# Tuning an antibody Fv against the UPF0231 protein VSAL_I2591

An arginine one step from the end of the target chain sat where the two antibody domains met, touched by both VH and VL. The target was the UPF0231 protein VSAL_I2591 from Aliivibrio salmonicida. Every structure and binding verdict here came from computation, not from experiment.

Target sequence: MDYEFKKNTLDGTYHANFSMGHEAMGRWLVEDVAKDTELLAELYKQIAAVKNTQDEWKLSGKVMTLVLTDQEVIVQENALFENSEEEFEEDIHIYDDECISVCGLEDFETMLQSWEAFIRRF

Starting Fv: VH: QVQLVQSGAEVKKPGASVKVSCKAFGYTFTDQFIHWVRQAPGQGLEWVGWIDPLFGYTNYAQKFQGRVTMTRDTSISTAYMELSRLRSDDTAVYYCARDNAELQALDIWGQGTMVTVSS VL: DIQMTQSPSSVSASVGDRVTIACRASESIDDELNWYQQRPGKAPQLLIYAASSLQSGVPSRFSGSGSGTDFTLTINSLQPEDFATYYCQQGFDPKSTFGGGTKLEIK

In silico complex, binder last:
Amino acid sequence: MDYEFKKNTLDGTYHANFSMGHEAMGRWLVEDVAKDTELLAELYKQIAAVKNTQDEWKLSGKVMTLVLTDQEVIVQENALFENSEEEFEEDIHIYDDECISVCGLEDFETMLQSWEAFIRRF
Amino acid sequence: QVQLVQSGAEVKKPGASVKVSCKAFGYTFTDQFIHWVRQAPGQGLEWVGWIDPLFGYTNYAQKFQGRVTMTRDTSISTAYMELSRLRSDDTAVYYCARDNAELQALDIWGQGTMVTVSS
Amino acid sequence: DIQMTQSPSSVSASVGDRVTIACRASESIDDELNWYQQRPGKAPQLLIYAASSLQSGVPSRFSGSGSGTDFTLTINSLQPEDFATYYCQQGFDPKSTFGGGTKLEIK
Repeated sequence: MDYEFKKNTLDGTYHANFSMGHEAMGRWLVEDVAKDTELLAELYKQIAAVKNTQDEWKLSGKVMTLVLTDQEVIVQENALFENSEEEFEEDIHIYDDECISVCGLEDFETMLQSWEAFIRRF
Repeated sequence: QVQLVQSGAEVKKPGASVKVSCKAFGYTFTDQFIHWVRQAPGQGLEWVGWIDPLFGYTNYAQKFQGRVTMTRDTSISTAYMELSRLRSDDTAVYYCARDNAELQALDIWGQGTMVTVSS
Repeated sequence: DIQMTQSPSSVSASVGDRVTIACRASESIDDELNWYQQRPGKAPQLLIYAASSLQSGVPSRFSGSGSGTDFTLTINSLQPEDFATYYCQQGFDPKSTFGGGTKLEIK
């Protein structure tokens, strides 16, 4: 999972450009985490809590839901469970990589630290 | 008083490596990024990269990617820049500078470290 | 990468003159443009941050202006200590860049 963070030159909003298959992680990071340093602190706490366990921790955000386990981290769109969108379009895109991102727990933690460093300066 | 103090001048042969240190005084070292900027004799300033002392994450200018490594030791408030596979055009003064996050500018500079690469 | 173009590359002027130095970014950097002064044999020093804000201890004869892509540094009533090289720098992008510098020489 590769990523690059930038500030939009026109309006100063943040942009997170993630490698193919991880676009949902970028949207979750910008929209649901944003500059929320209290959420970042809670995320680090929960990452530590699931390590070397069979436990699962789940966080429902504005647009995305995060699931943490020792083996993997999953980010997926809330619309996959509660959306009443047109059946044709939903059926086509239900398994789209743009709707879900999966990575290892260590890579997720490193990404969060990179994001925290970025929002502290930029 | 806030200051950055760098290690002394180095003379190296082509193909060697150099490691320059930058010790911070008078502020919380982990609060501010450290940049490395070099200046070849008679030339302008060239950005090499930065390090976040808190997490140790780095960003390098593309031309140095694969040859530069920036590290830190938070216990002694010191940043390091190591440049490998030296060549004669790496001869320069290497500066460290504090990136003040409130100003978004390099407000404190080290005195510079001359690195000479000669055959 | 965001390219920073300074002009002129050098300027000759007399004590008491007004000098203007230009800096252009290849894309918008909002107001995140900094100016540095470097005297011969010395480390650079911050003069101006955020395009127009004077760093503490910098004389009021220095001023900066601009936003987006076009920026200027103005020095009113040059003093002998102002003969130095001046650099602009953008801190907007995670990969910072400097302009090529402007050498200010005594006429």

Binder residues carry the prefix VH or VL and are numbered sequentially along each chain; residues without a prefix belong to the target. The arginine, R121, lay in a C-terminal helix, where it formed a salt bridge with VH D99, rested against VH F33 and hydrogen-bonded to the backbone of VL G91. Its neighbour R120 paired with VH D52. On an N-terminal strand, K6 and K7 paired with VL D93 and VL E32. Each mutant was made from, and compared with, the best design so far, called the incumbent.

1. With VH Q104D, the modelled complex seemed about as tightly bound, and the starting design remained the incumbent. The glutamine, in CDR-H3, had hydrogen-bonded to the backbone of R121; aspartate formed a salt bridge with that arginine instead. The pose shifted and VH D52 lost its bridge to R120, so one ion pair may simply have replaced another.

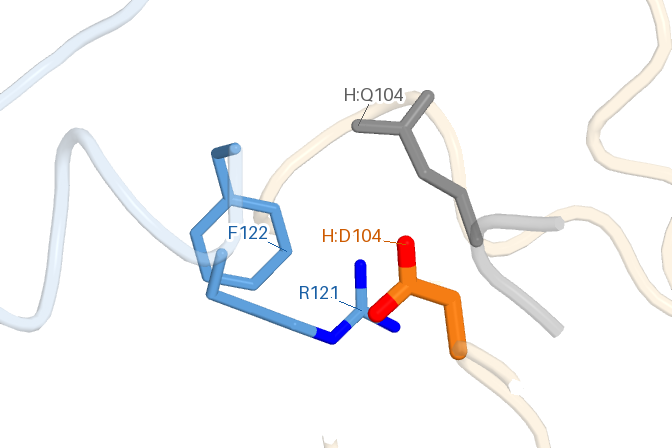
VH Q104D beside R121 and F122, with the old side chain in gray, the new one in orange and target residues in blue. These views use one predicted model apiece and draw its polar contacts as dashes; a bond that most other predictions lack is treated as absent in the text.

2. Once the binder acquired VL P94Y, the complex was predicted to be far less stable, and the change was dropped. The CDR-L3 proline had nestled against F118 and F122, whereas the mutant could not be placed reliably. Proline is compact and restrains the backbone, so tyrosine may have crowded the site or altered the loop.

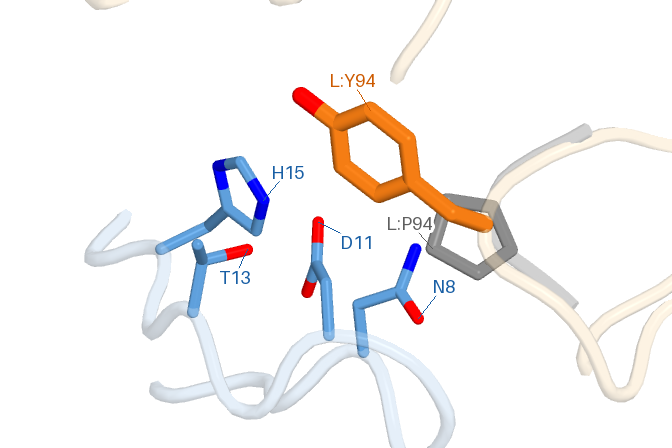
VL P94Y, with the old binder superposed on the new pose and N8, D11, T13 and H15 drawn.

3. For the VL F92Y mutant, predicted affinity stayed about level, and the incumbent stood. The CDR-L3 ring still lay against K7 and T9 but left N8. Elsewhere, VH Y57 reached Y3 and F5 while VH D52 let go of A117 and R120, shifts that may have cancelled out.

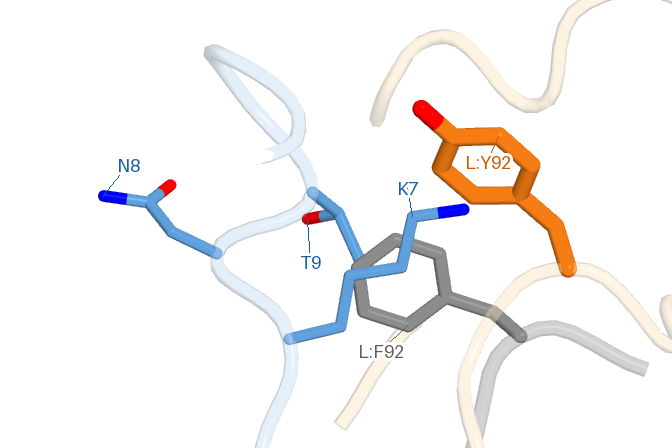
VL F92Y with K7, N8 and T9.

4. With VL S28Y, the computed binding looked much the same, so serine was retained. This CDR-L1 residue had only grazed T9, and the longer tyrosine settled against it. The salt bridge from VL E32 to K7 disappeared, perhaps offsetting the added contact.

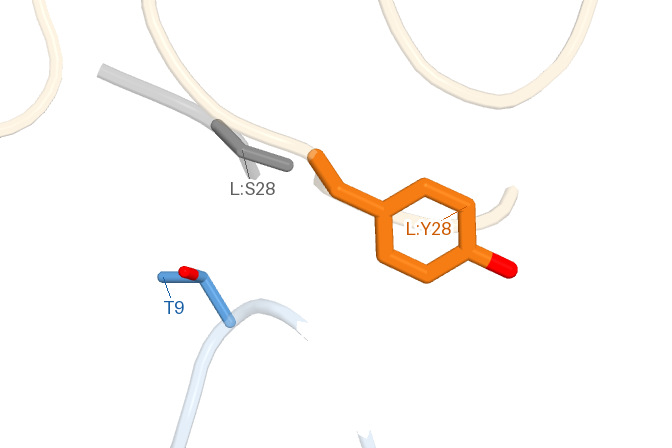
VL S28Y next to T9.

5. Given VH A101F, the complex was predicted to be more stable, and this mutant became the incumbent. The CDR-H3 alanine had scarcely reached R120 and R121, but phenylalanine lay against both. Arginine offers a hydrocarbon stem and a flat, charged tip, both good partners for an aromatic ring, which probably explained the gain.

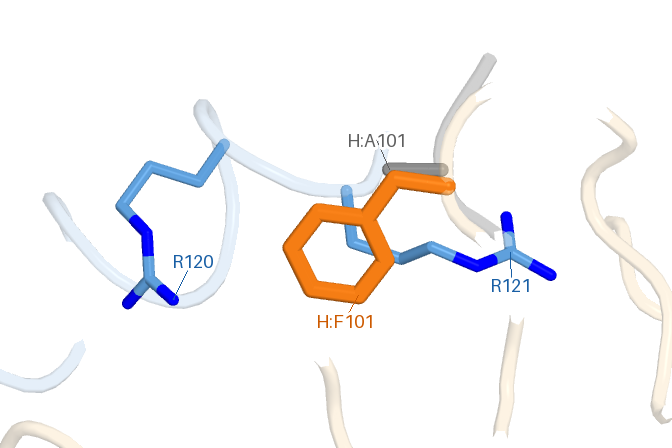
VH A101F with R120 and R121.

6. For VH D31Y, predicted affinity fell steeply, and the change was discarded. The CDR-H1 aspartate had only brushed R120, yet the mutant yielded no trustworthy binding pose. So marginal a contact did not explain so large a loss.

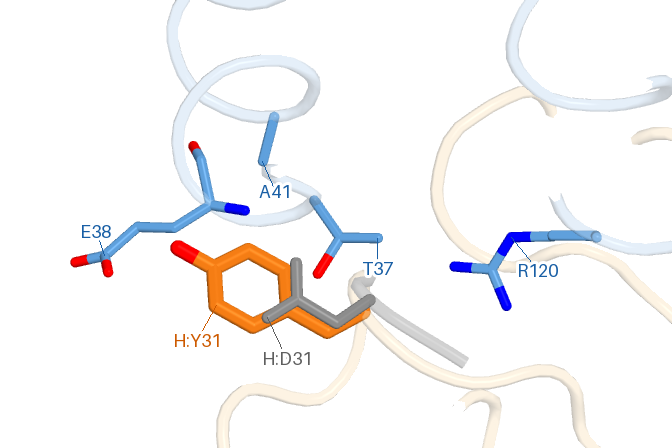
VH D31Y, with the old binder overlaid on the new pose and T37, E38, A41 and R120 drawn.

7. With VL D93F, the model seemed about as tightly bound, and the incumbent was kept. The CDR-L3 salt bridge to K6 gave way to ring contacts with F5, S114 and F118, plus a hydrogen bond between the loop's backbone and that of F5. The Fv sat in a different pose, so this compared two arrangements as much as two side chains.

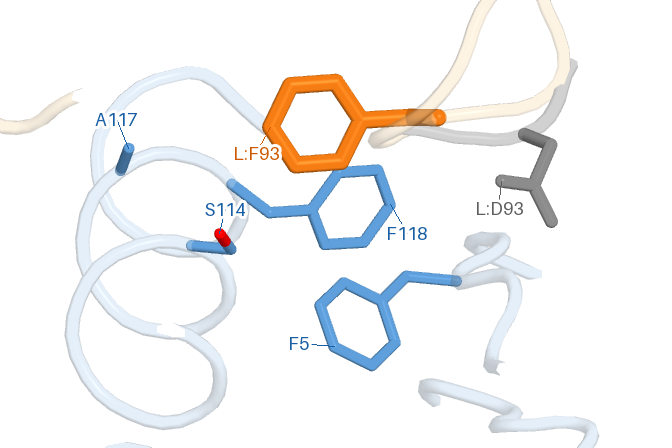
VL D93F, with the old binder laid over the new pose and F5, S114, A117 and F118 drawn.

8. When the binder took on VH F33L, the complex was expected to be less stable, and phenylalanine stayed. The CDR-H1 ring had spanned A117 and R121, while leucine touched only R121. New contacts from VH W50 and VH F55 did not make up the difference, suggesting that a broad, flat side chain suited this face of the helix.

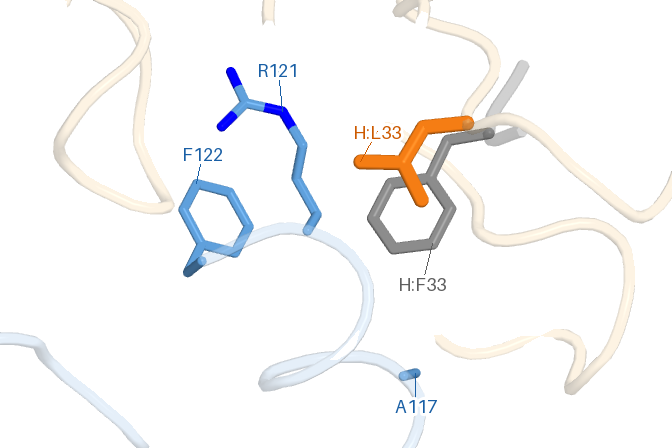
VH F33L with A117, R121 and F122.

9. For the VH D31W mutant, computed affinity fell, and the incumbent held. Tryptophan, like aspartate, merely skimmed R120, and a new hydrogen bond from VH Y57 to the T110 backbone gave no clue to the loss. Since both aromatics fared poorly here, small size or negative charge near the basic helix may have mattered.

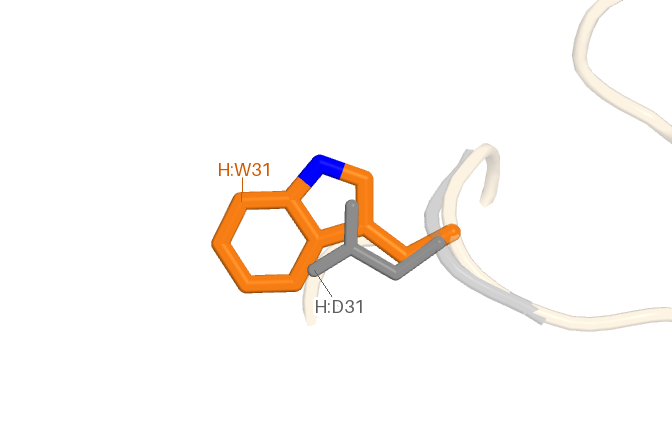
VH D31W, with no target residue near enough to be drawn.

10. With VL F92E, the modelled complex seemed more loosely bound, and the change was rejected. Phenylalanine had leaned on K7 and T9. Glutamate might have been expected to pair with the lysine, but it touched only T9. Losing K7, or adding charge near the already acidic VL E32 and VL D93, may have outweighed new backbone hydrogen bonds from VH D31 and VL S28.

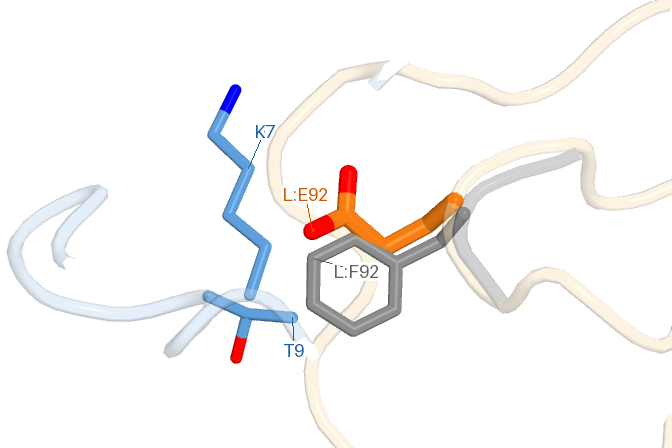
VL F92E with K7 and T9.

11. With VH Q104K in place, the complex was predicted to be more stable, and the change joined VH A101F in the incumbent. Lysine still lay along R121, but it gave up glutamine's hydrogen bond and brought positive charge close to K7 and R121. These contacts did not explain the gain, since like charges ordinarily repel. Acidic binder residues nearby may have tempered that cost.

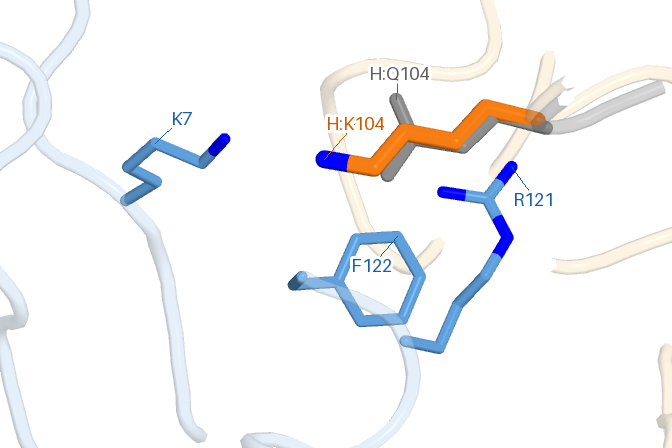
VH Q104K with K7, R121 and F122.

12. For VL K95R, expected affinity was essentially level, and lysine was kept. The CDR-L3 lysine had made glancing contact with E4, and arginine found no consistent partner. VH Y57 left A117, and the charge of VH K104 no longer sat close to R121. Exchanging basic residues at the rim apparently mattered little.

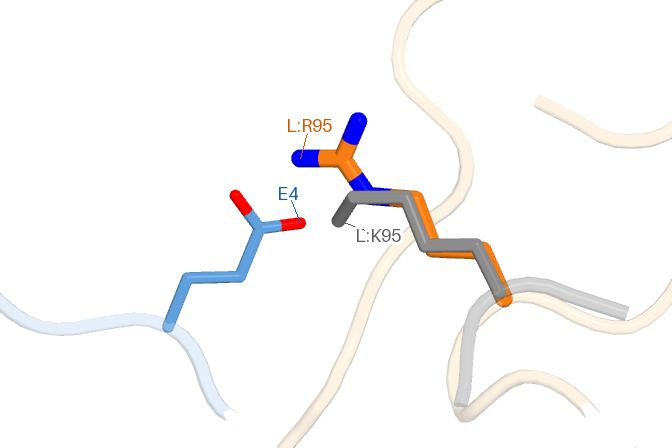
VL K95R with E4.

13. With VH Y57V, the modelled complex seemed more tightly bound, and this mutant took over as incumbent. The CDR-H2 tyrosine had covered S114 and A117; valine met Q113 and S114, and nearby VH F55 now reached Y44. The smaller, branched side chain may have let the loop settle more comfortably on the helix.

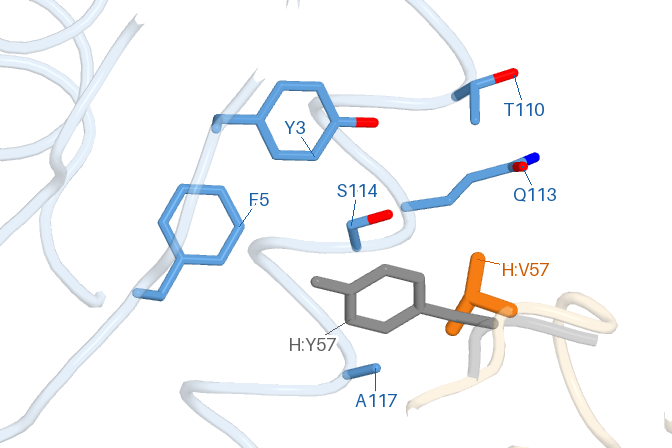
VH Y57V with Y3, F5, T110, Q113, S114 and A117.

14. After VL S28T, the complex was computed to be about as stable as before, and the change was not carried forward. Serine by now rested against T9, and threonine did likewise. VL D30 also reached T9 while VH F55 lost Y44, so the extra methyl group brought no evident net benefit.

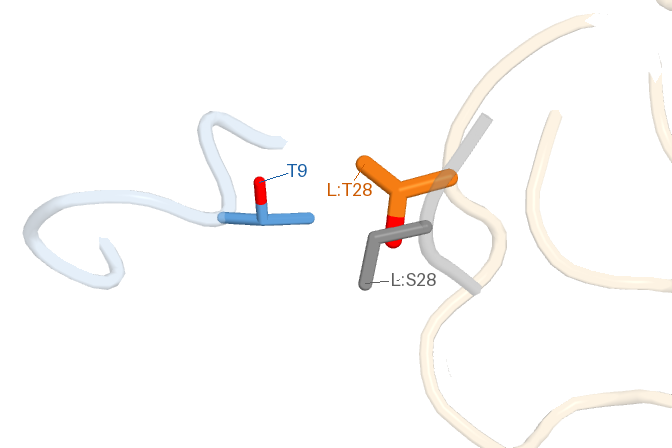
VL S28T next to T9.

15. For the VH F55N mutant, predicted affinity held roughly steady, leaving the incumbent in place. The CDR-H2 ring had touched Y44, Q113 and E116. Asparagine kept only Q113 but hydrogen-bonded to its backbone. Elsewhere, VH D31 bonded to R120, VH F33 reached F122, and VL E32 lost a salt bridge to R121. The new contacts plausibly compensated for those surrendered.

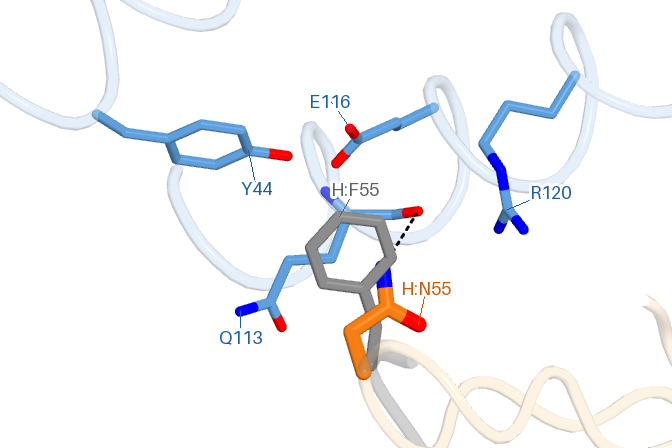
VH F55N with Y44, Q113, E116 and R120.

16. With VL F92Q, the computed complex seemed about as tightly bound, and phenylalanine remained. Glutamine kept the T9 contact and replaced the ring's packing against K7 with a hydrogen bond to its backbone, although VL E32 lost its salt bridges. Unlike the similarly shaped glutamate, it was neutral and still engaged K7, either of which could explain why it was tolerated.

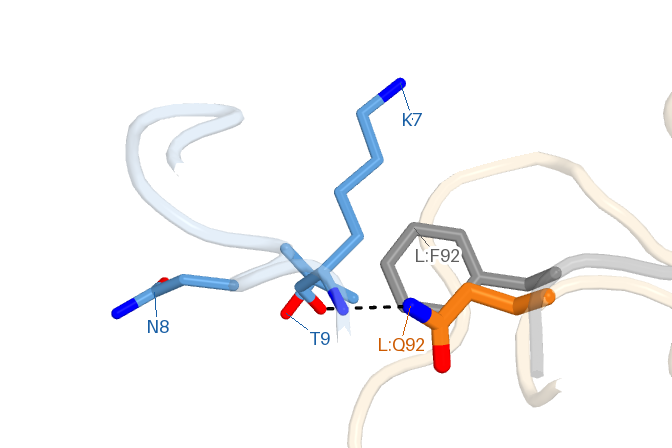
VL F92Q with K7, N8 and T9.

The best design overall combined VH A101F, VH Q104K and VH Y57V with an unchanged VL. It was predicted to bind far better than the starting Fv, and its interface was modelled with confidence.

Final Fv: VH: QVQLVQSGAEVKKPGASVKVSCKAFGYTFTDQFIHWVRQAPGQGLEWVGWIDPLFGVTNYAQKFQGRVTMTRDTSISTAYMELSRLRSDDTAVYYCARDNFELKALDIWGQGTMVTVSS VL: DIQMTQSPSSVSASVGDRVTIACRASESIDDELNWYQQRPGKAPQLLIYAASSLQSGVPSRFSGSGSGTDFTLTINSLQPEDFATYYCQQGFDPKSTFGGGTKLEIK

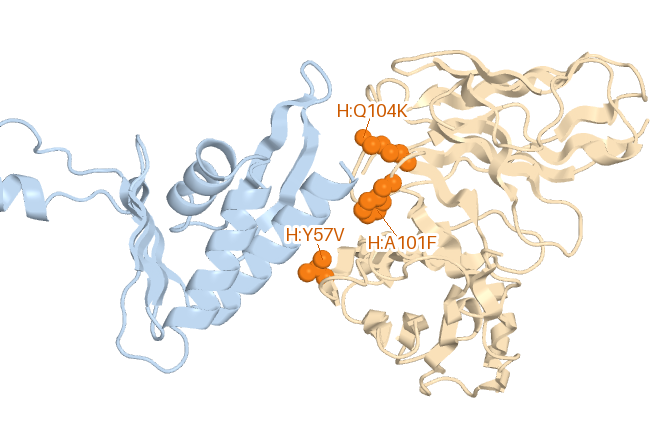
The whole final complex, with the target in pale blue, the binder in pale orange and the side chains that differ from the start as orange spheres.

The predictions favored a binder that surrounded R120 and R121 with acids and rings: VH D52, VH D99 and VL E32 for salt bridges, and VH F33 and VH F101 for broad packing. Of these, only the ring positions were tested directly. Beside them, the models preferred compact valine to tyrosine at VH 57 and, for unclear reasons, lysine at VH 104. Along the target's N-terminal strand, they favored an uncharged residue at VL 92 that stayed in touch with K7, while proline at VL 94 suited F118 and F122.

VH 55, VL 28 and VL 95 tolerated the changes tried, as did VL 93 in a different pose. The changes to avoid, by these predictions, were large aromatics at VH 31, tyrosine at VL 94, glutamate at VL 92 and leucine in place of the ring at VH 33.